The target is a Crp-like helix-turn-helix domain protein from Hyphomicrobiales.

Target sequence: MHIHERLARWLLMSHDRVDGDEIILTHDFIALMLGVRRPSITTGLHLLEGKKLVRSERGRITIRDRRGLEDFAGEAYGKPEEEYSQLFGPQN

Starting minibinder: MSRLEKALKYLRKLILAQIEGDPKKAEKAAKKMAKYLTPKEKEDLREHQEAHKRLLMEYPNASPDEMFVRIMAIADKLFLKLKKEAEAQ

Co-folded model of the target and the binder:
């Protein structure tokens, strides 16, 4: 699973569990948890923003098009037993 | 790896273990993480562990899925504290 799909899936999981459409987490923290460098998260968020799926600000990501984000994440989203391992990848 | 990078490696492992609900993995990761922390940073880790215990007491039957966002929120706070303190030192 590519990092941008992993990011989209992570955002969907977070969106399922918050009230409203705002996810309050830093880009650096997301990068830590996904096991990538922060520029990869920044690039992924810019891609999703360009598709009008999210709006990304410092410490705040707003879901704009939930359906479109689901389509971008693909079939991997919605399989609870696999969600955590696919999100975080190898721990090293 | 620097001291902070090693600590953050084990922070990631700690958080994943807490999300999975695996107390043995969580304890192991926390012990390893502590080896790389200053006394102040150890206090921040202890506060995180107490916050996690409070979540478990408040939601004793919650699935890992139901706990995911709550654990991520307290973990982000710990992460930010560690970064801020490392920059100040």
């Amino acid at each position: 699973m590519h990092i941008h799909e992993r990011l989209a899936r992570w955002l969907l999981m977070s969106h399922d569990r918050v009230d409203g459409d705002e996810i309050i987490l830093t880009h650096d923290f997301i990068a830590l948890m996904l096991g990538v460098r922060r520029p990869s998260i920044t690039t992924g968020l810019h891609l999703l923003e360009g598709k009008k799926l999210v709006r990304s600000e410092r410490g705040r990501i707003t879901i704009r098009d939930r359906r479109g984000l689901e389509d971008f994440a693909g079939e991997a989203y919605g399989k609870p037993e696999e969600e955590y391992s696919q999100l975080f990848g190898p721990q090293n | 790896m620097s001291r902070l990078e090693k600590a953050l490696k084990y922070l990631r492992k700690l958080i994943l273990a807490q999300i999975e609900g695996d107390p043995k993995k969580a304890e192991k990761a926390a012990k390893k993480m502590a080896k790389y922390l200053t006394p102040k940073e150890k206090e921040d880790l202890r506060e995180h562990q107490e916050a996690h215990k409070r979540l478990l007491m408040e939601y004793p039957n919650a699935s890992p899925d139901e706990m995911f966002v709550r654990i991520m929120a307290i973990a982000d706070k710990l992460f930010l504290k560690l970064k801020k303190e490392a920059e100040a030192q």

Every structure and every effect on binding described here comes from computation, not from experiment.

## Variant 1: position 76

The binder's Asp76, on helix 4, rests against target Leu25 and Phe29 and hydrogen-bonds to the backbone of target Thr26. What does p.Asp76Ser do?

Prediction: The mutation is harmless, and the starting design remains the running best. Serine keeps only the Phe29 contact, while binder Ile15 also reaches that ring. The lost hydrogen bond apparently contributes little here.

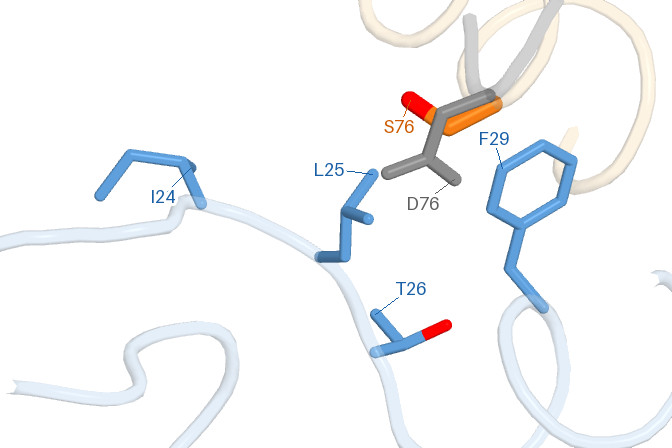
The p.Asp76Ser site, with the old side chain gray, the new one orange, and target Ile24, Leu25, Thr26 and Phe29 blue. Only one of the repeated predictions is pictured each time, with dashes for its possible hydrogen bonds; only those that persist from model to model count as bonds in the text.

## Variant 2: position 15

On binder helix 1, Ile15 lies against target Met33. Does shifting its branch with p.Ile15Leu matter?

Prediction: Affinity barely moves, so isoleucine stays. Leucine touches target Phe29 as well as Met33, but binder Leu16 loses Met33, plausibly an even trade.

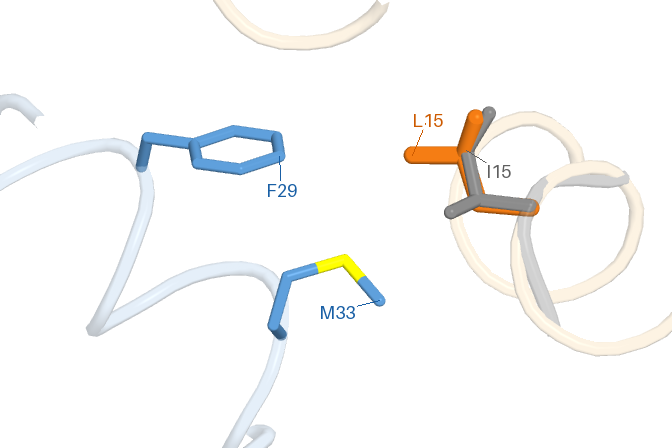
The p.Ile15Leu site with target Phe29 and Met33.

## Variant 3: positions 68 and 80

On helix 4, binder Phe68 meets target Met13, Arg17 and Tyr84, and binder Leu80 meets target Thr26. What follows from p.Phe68Tyr with p.Leu80Ile?

Prediction: The pair is harmless but is not kept. Tyrosine adds hydrogen bonds to target Trp10 and Ser14, and isoleucine still touches Thr26. The new bonds may only repay the cost of taking a hydroxyl out of water.

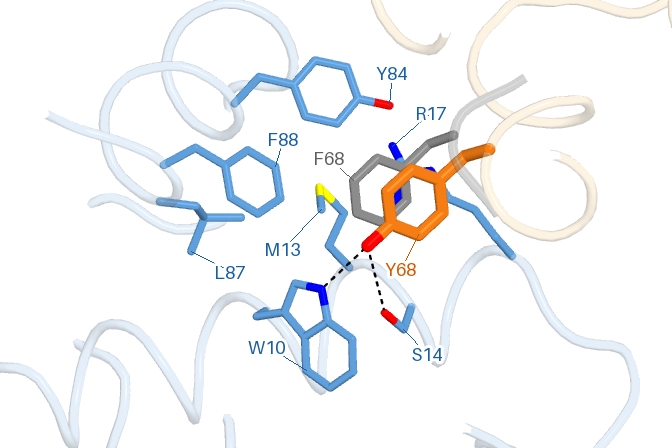
The p.Phe68Tyr site with target Trp10, Met13, Ser14, Arg17 and Tyr84.

## Variant 4: position 46

Binder Arg46, on helix 3, has no lasting contact with the target. Will p.Arg46Lys register?

Prediction: Affinity is essentially unchanged, and arginine stays. Lysine preserves the charge and is likewise out of contact.

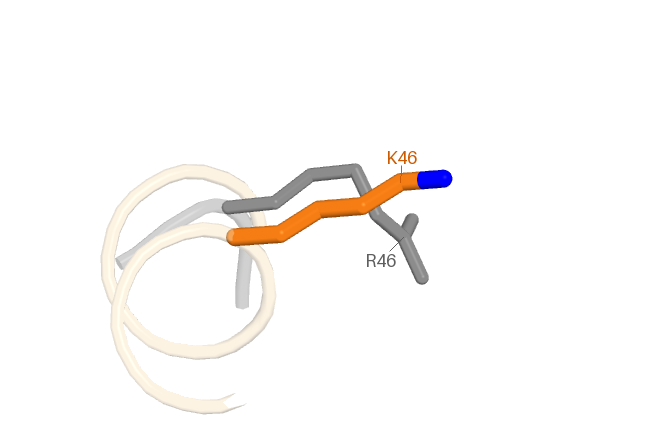
The p.Arg46Lys site, with no target residue near enough to draw.

## Variant 5: positions 9 and 16

On helix 1, binder Lys9 grazes target Asn92, and binder Leu16 sits against target Met33 and Phe88. How does p.Lys9Glu with p.Leu16Ala fare?

Prediction: The pair is harmful and is dropped. The complex cannot be placed with confidence, so its contacts are unknown. Alanine may leave a hydrophobic gap, but the charge reversal could also be responsible.

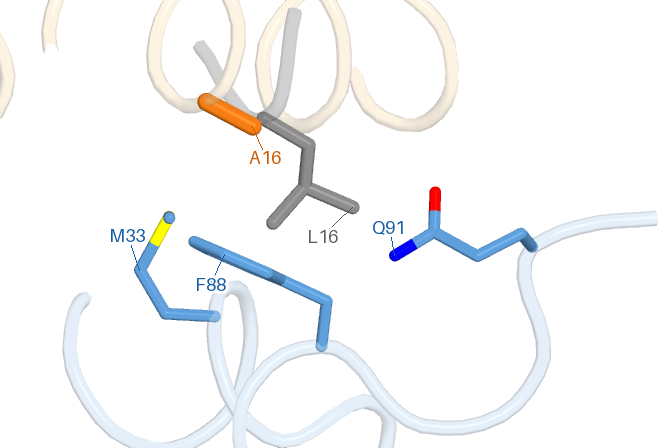
The p.Leu16Ala site with target Met33, Phe88 and Gln91.

## Variant 6: positions 16 and 75

Binder Leu16 touches target Met33 and Phe88, while Ala75 on binder helix 4 touches target Phe29. What about p.Leu16Ile with p.Ala75Gly?

Prediction: Affinity increases, making this the running best. Isoleucine keeps both partners and adds target Gln91. Glycine hardly reaches Phe29, but binder Ile15 now lies against it. The hydrophobic surfaces may fit together better, though neither mutation can be credited alone.

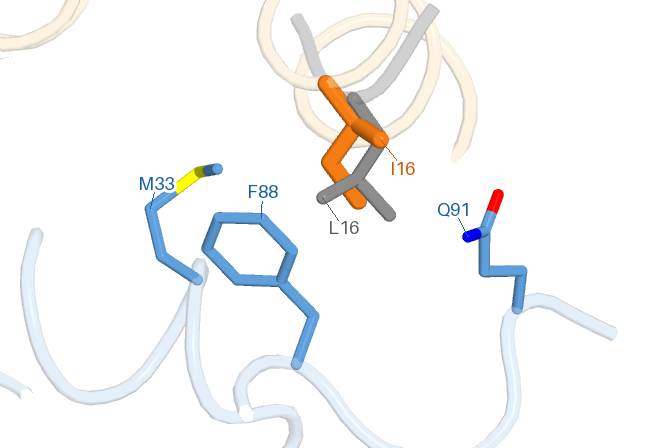
The p.Leu16Ile site with target Met33, Phe88 and Gln91.

## Variant 7: position 8

Binder Leu8, on helix 1, only brushes target Leu32. What does the larger ring of p.Leu8Phe bring?

Prediction: It is harmless, and leucine is retained. Phenylalanine makes the same glancing contact, suggesting that this position is too peripheral for bulk to count.

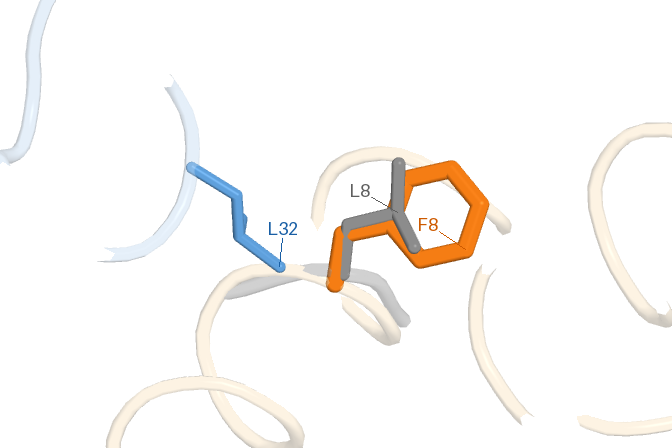
The p.Leu8Phe site with target Leu32.

## Variant 8: position 76

In the running best, binder Asp76 touches target Leu25, Thr26 and Phe29, hydrogen-bonding to both the backbone and side chain of Thr26. How does p.Asp76Gln compare?

Prediction: The mutation is helpful and is carried forward. Glutamine keeps the Thr26 bonds and adds one to the backbone of target Ile24. It is longer than aspartate, and its amide can donate as well as accept hydrogen bonds, which probably suits this exposed backbone.

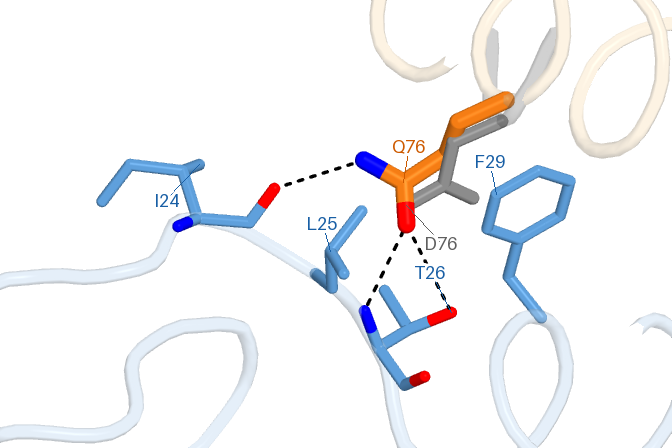
The p.Asp76Gln site with target Ile24, Leu25, Thr26 and Phe29.

## Variant 9: position 68

Binder Phe68 still lies against target Met13, Arg17 and Tyr84. What does p.Phe68Tyr do by itself?

Prediction: Affinity holds about level, and phenylalanine stays. Tyrosine again bonds to target Trp10 and Ser14, but loses Met13. Extra hydrogen bonds need not mean tighter predicted binding.

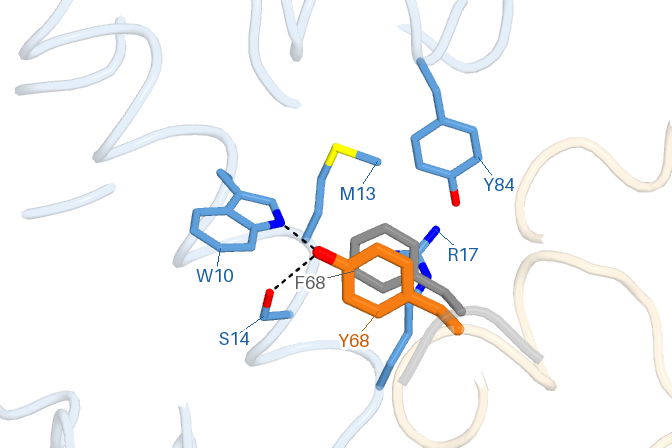
The p.Phe68Tyr site with target Trp10, Met13, Ser14, Arg17 and Tyr84.

## Variant 10: positions 38 and 65

Binder Thr38 sits in a loop with no stable target contact. Binder Asp65, on helix 4, forms a salt bridge and a backbone hydrogen bond with target Arg17, and also bonds to target Tyr84. What comes of p.Thr38Ser with p.Asp65Arg?

Prediction: Affinity increases, and both mutations join the running best. Ser38 stays out of contact. Arg65 keeps the backbone bond and forms a salt bridge with target Glu83, while binder Val69 gains target Ser14. These gains may offset the like charge now beside Arg17, but neither mutation is tested alone.

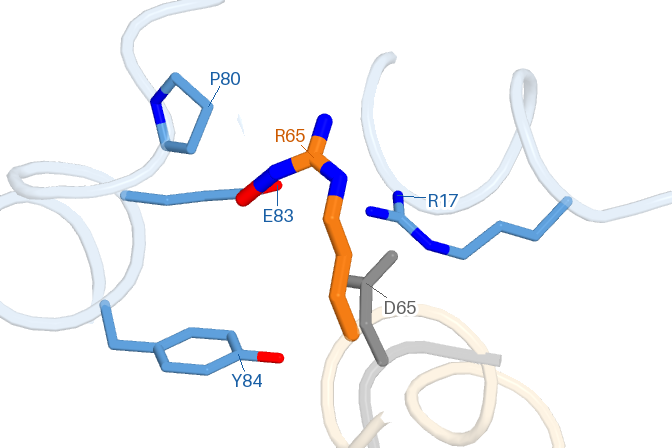
The p.Asp65Arg site with target Arg17, Glu83 and Tyr84.

## Variant 11: position 19

Binder Ile19, on helix 1, leans on target Tyr84 and Phe88. What is the effect of p.Ile19His?

Prediction: The change is harmless but is not adopted. Histidine keeps only Tyr84, while binder Lys13 gains a hydrogen bond to the backbone of target Asn92. The position seems to tolerate some polarity.

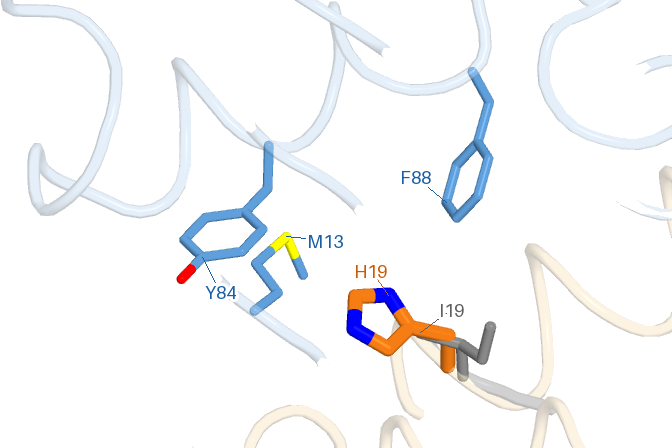
The p.Ile19His site with target Met13, Tyr84 and Phe88.

## Variant 12: position 76

Binder Gln76 hydrogen-bonds to target Ile24 and Thr26 and rests on target Leu25 and Phe29. What happens with p.Gln76Ala?

Prediction: Affinity decreases sharply, so glutamine stays. Alanine retains only the Phe29 contact. A methyl group cannot hydrogen-bond or reach as far, which likely explains the loss.

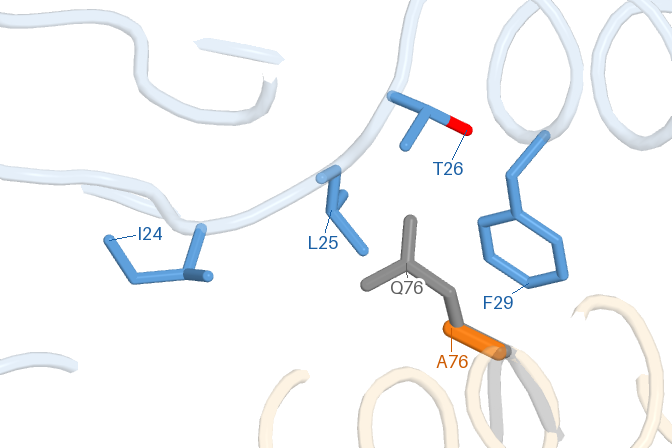
The p.Gln76Ala site with target Ile24, Leu25, Thr26 and Phe29.

## Variant 13: position 72

Binder Met72, on helix 4, nestles among target Trp10, Phe29, Met33 and Phe88. How does the site respond to p.Met72Tyr?

Prediction: The mutation is helpful and enters the running best. Tyrosine keeps Trp10 and Phe29, gives up Met33 and Phe88, and gains target Leu25 and a hydrogen bond to target Ser14. A rigid ring among aromatic neighbors, with a partner for its hydroxyl, probably fits better than flexible methionine.

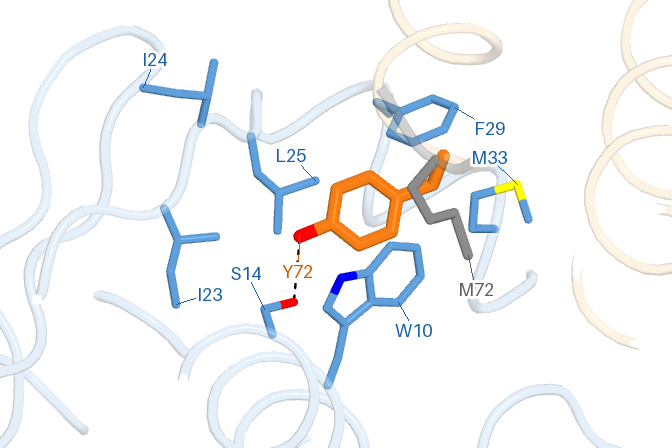
The p.Met72Tyr site with target Trp10, Ser14, Leu25, Phe29 and Met33.

## Variant 14: positions 16 and 75

Binder Ile16 contacts target Met33, Phe88 and Gln91, and binder Gly75 skims target Phe29. What results from p.Ile16Tyr with p.Gly75Ile?

Prediction: The pair is very harmful and is discarded. No reliable binding arrangement emerges. Both side chains grow, so crowding is plausible, but it cannot be pinned on either.

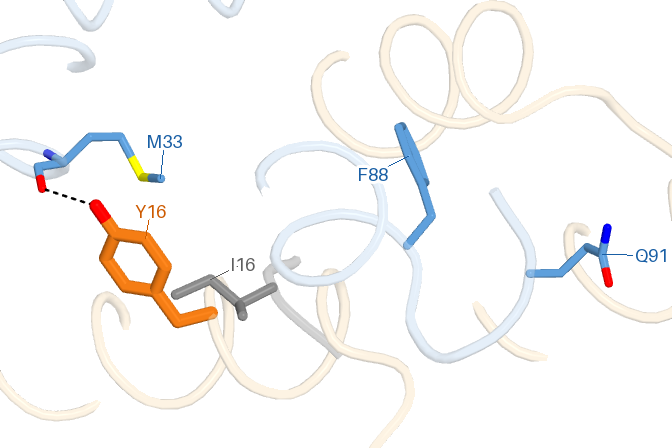
The p.Ile16Tyr site with target Met33, Phe88 and Gln91.

## Variant 15: positions 72 and 76

Binder Tyr72 bonds to target Ser14, binder Gln76 bonds to target Ile24 and Thr26, and both touch target Leu25 and Phe29. Where does p.Tyr72Met with p.Gln76Ser lead?

Prediction: Affinity decreases greatly, and the running best stands. Methionine resumes its earlier contacts, serine touches only Phe29, and those hydrogen bonds vanish. Both mutations probably contribute, since each removes a residue predicted to help on its own. Serine earlier matched aspartate, but here it replaces the more favorable glutamine.

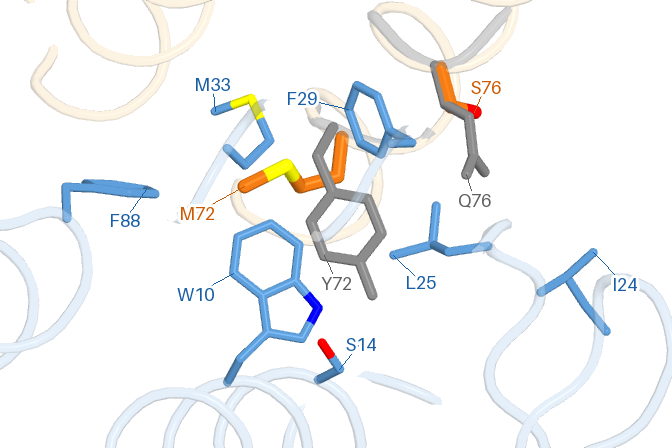
The p.Tyr72Met and p.Gln76Ser sites with target Trp10, Ser14, Ile24, Leu25 and Phe29.

## Variant 16: positions 19 and 68

Binder Ile19 touches target Tyr84 and Phe88, and binder Phe68 now spans target Trp10, Met13, Ser14, Arg17 and Tyr84. What do p.Ile19Leu and p.Phe68Glu do together?

Prediction: They are strongly harmful, and neither is kept. Leucine scarcely reaches its partners, and glutamate touches only Arg17, without a salt bridge. Replacing a well-enclosed ring with a charge is the likelier cause, though the pair leaves this unproven.

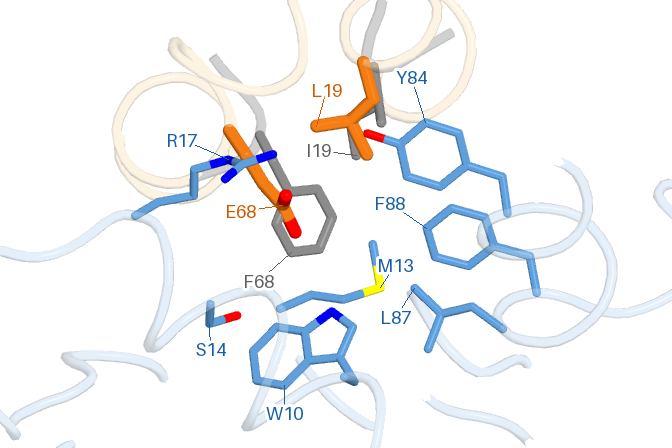
The p.Ile19Leu and p.Phe68Glu sites with target Trp10, Met13, Arg17, Tyr84 and Phe88.

## Variant 17: position 68

Binder Phe68 has those same partners, from target Trp10 to Tyr84. How does p.Phe68Tyr fare in the present running best?

Prediction: Affinity decreases steeply, so phenylalanine remains. Tyr68 bonds to target Trp10 but no longer to Ser14, and trades Tyr84 for target Leu87. Binder Ile16 also loses target Met33 and Gln91. The mutation was predicted to be harmless alongside binder Met72, so Tyr72 may now take up the room and the Ser14 partner that its hydroxyl needs.

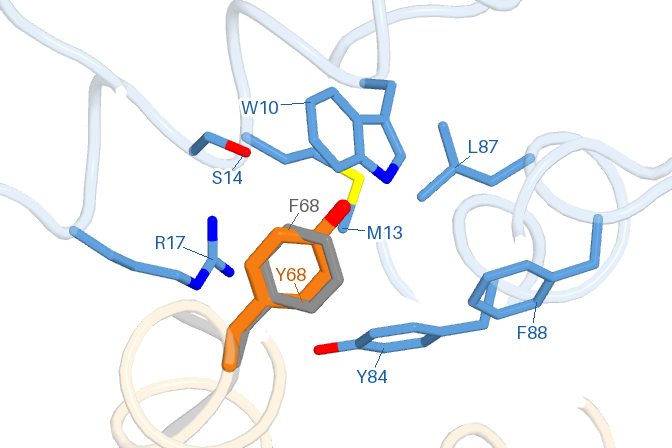
The p.Phe68Tyr site with target Trp10, Ser14, Arg17, Tyr84 and Leu87.

## Variant 18: position 66

Binder Glu66, on helix 4, makes only fleeting contact with target Arg17. What does p.Glu66Arg change?

Prediction: It is very harmful and is not kept. Arg66 finds no stable partner, and binder Phe68 loses target Trp10 and Tyr84. Direct contacts do not explain so large an effect, though more positive charge near binder Arg65 and target Arg17 may unsettle the helix's position.

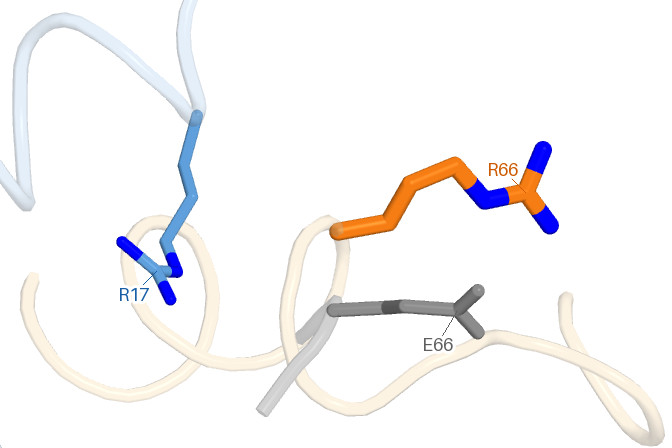
The p.Glu66Arg site with target Arg17.

## What the target wants

The best design overall is variant 13, carrying p.Leu16Ile, p.Thr38Ser, p.Asp65Arg, p.Met72Tyr, p.Ala75Gly and p.Asp76Gln. Its interface is confidently modelled, and its predicted affinity is far above that of the start.

Final sequence: MSRLEKALKYLRKLIIAQIEGDPKKAEKAAKKMAKYLSPKEKEDLREHQEAHKRLLMEYPNASPREMFVRIYAIGQKLFLKLKKEAEAQ

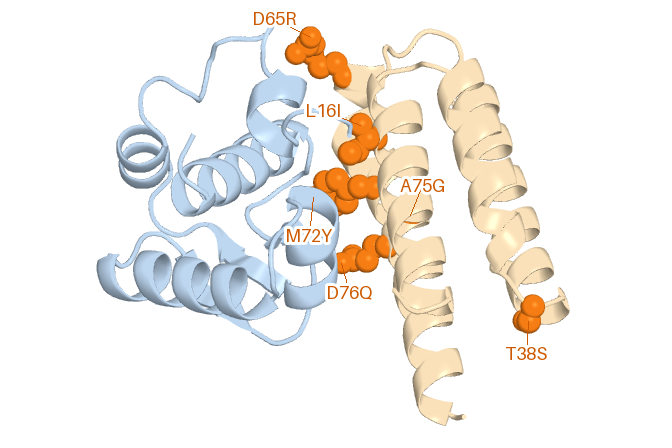
The final complex, with the target pale blue, the binder pale orange and the side chains that differ from the start as orange spheres.

The predictions favor an interface centered on binder helix 4. Position 68 suits a nonpolar ring against target Trp10, Met13 and Tyr84. Position 72 suits tyrosine, lying against target Trp10, Leu25 and Phe29 and bonding to Ser14. Position 76 suits glutamine, which reaches the target backbone at Ile24 and Thr26. Binder Phe79, never varied, covers target Phe29 and Leu32.

On helix 1, the predictions favor medium-sized hydrophobic side chains at 15 and 16, facing target Phe29, Met33 and Phe88, with some latitude at 19. Binder Arg12, also never varied, bonds to the target backbone at Leu32, Met33 and Phe88.

They argue against shortening Gln76, putting tyrosine at 68 alongside Tyr72, and reversing the charge at 66. With less certainty, because these come from paired mutations, they also discourage a charge at 68, a very small or very large residue at 16, and bulk at 75.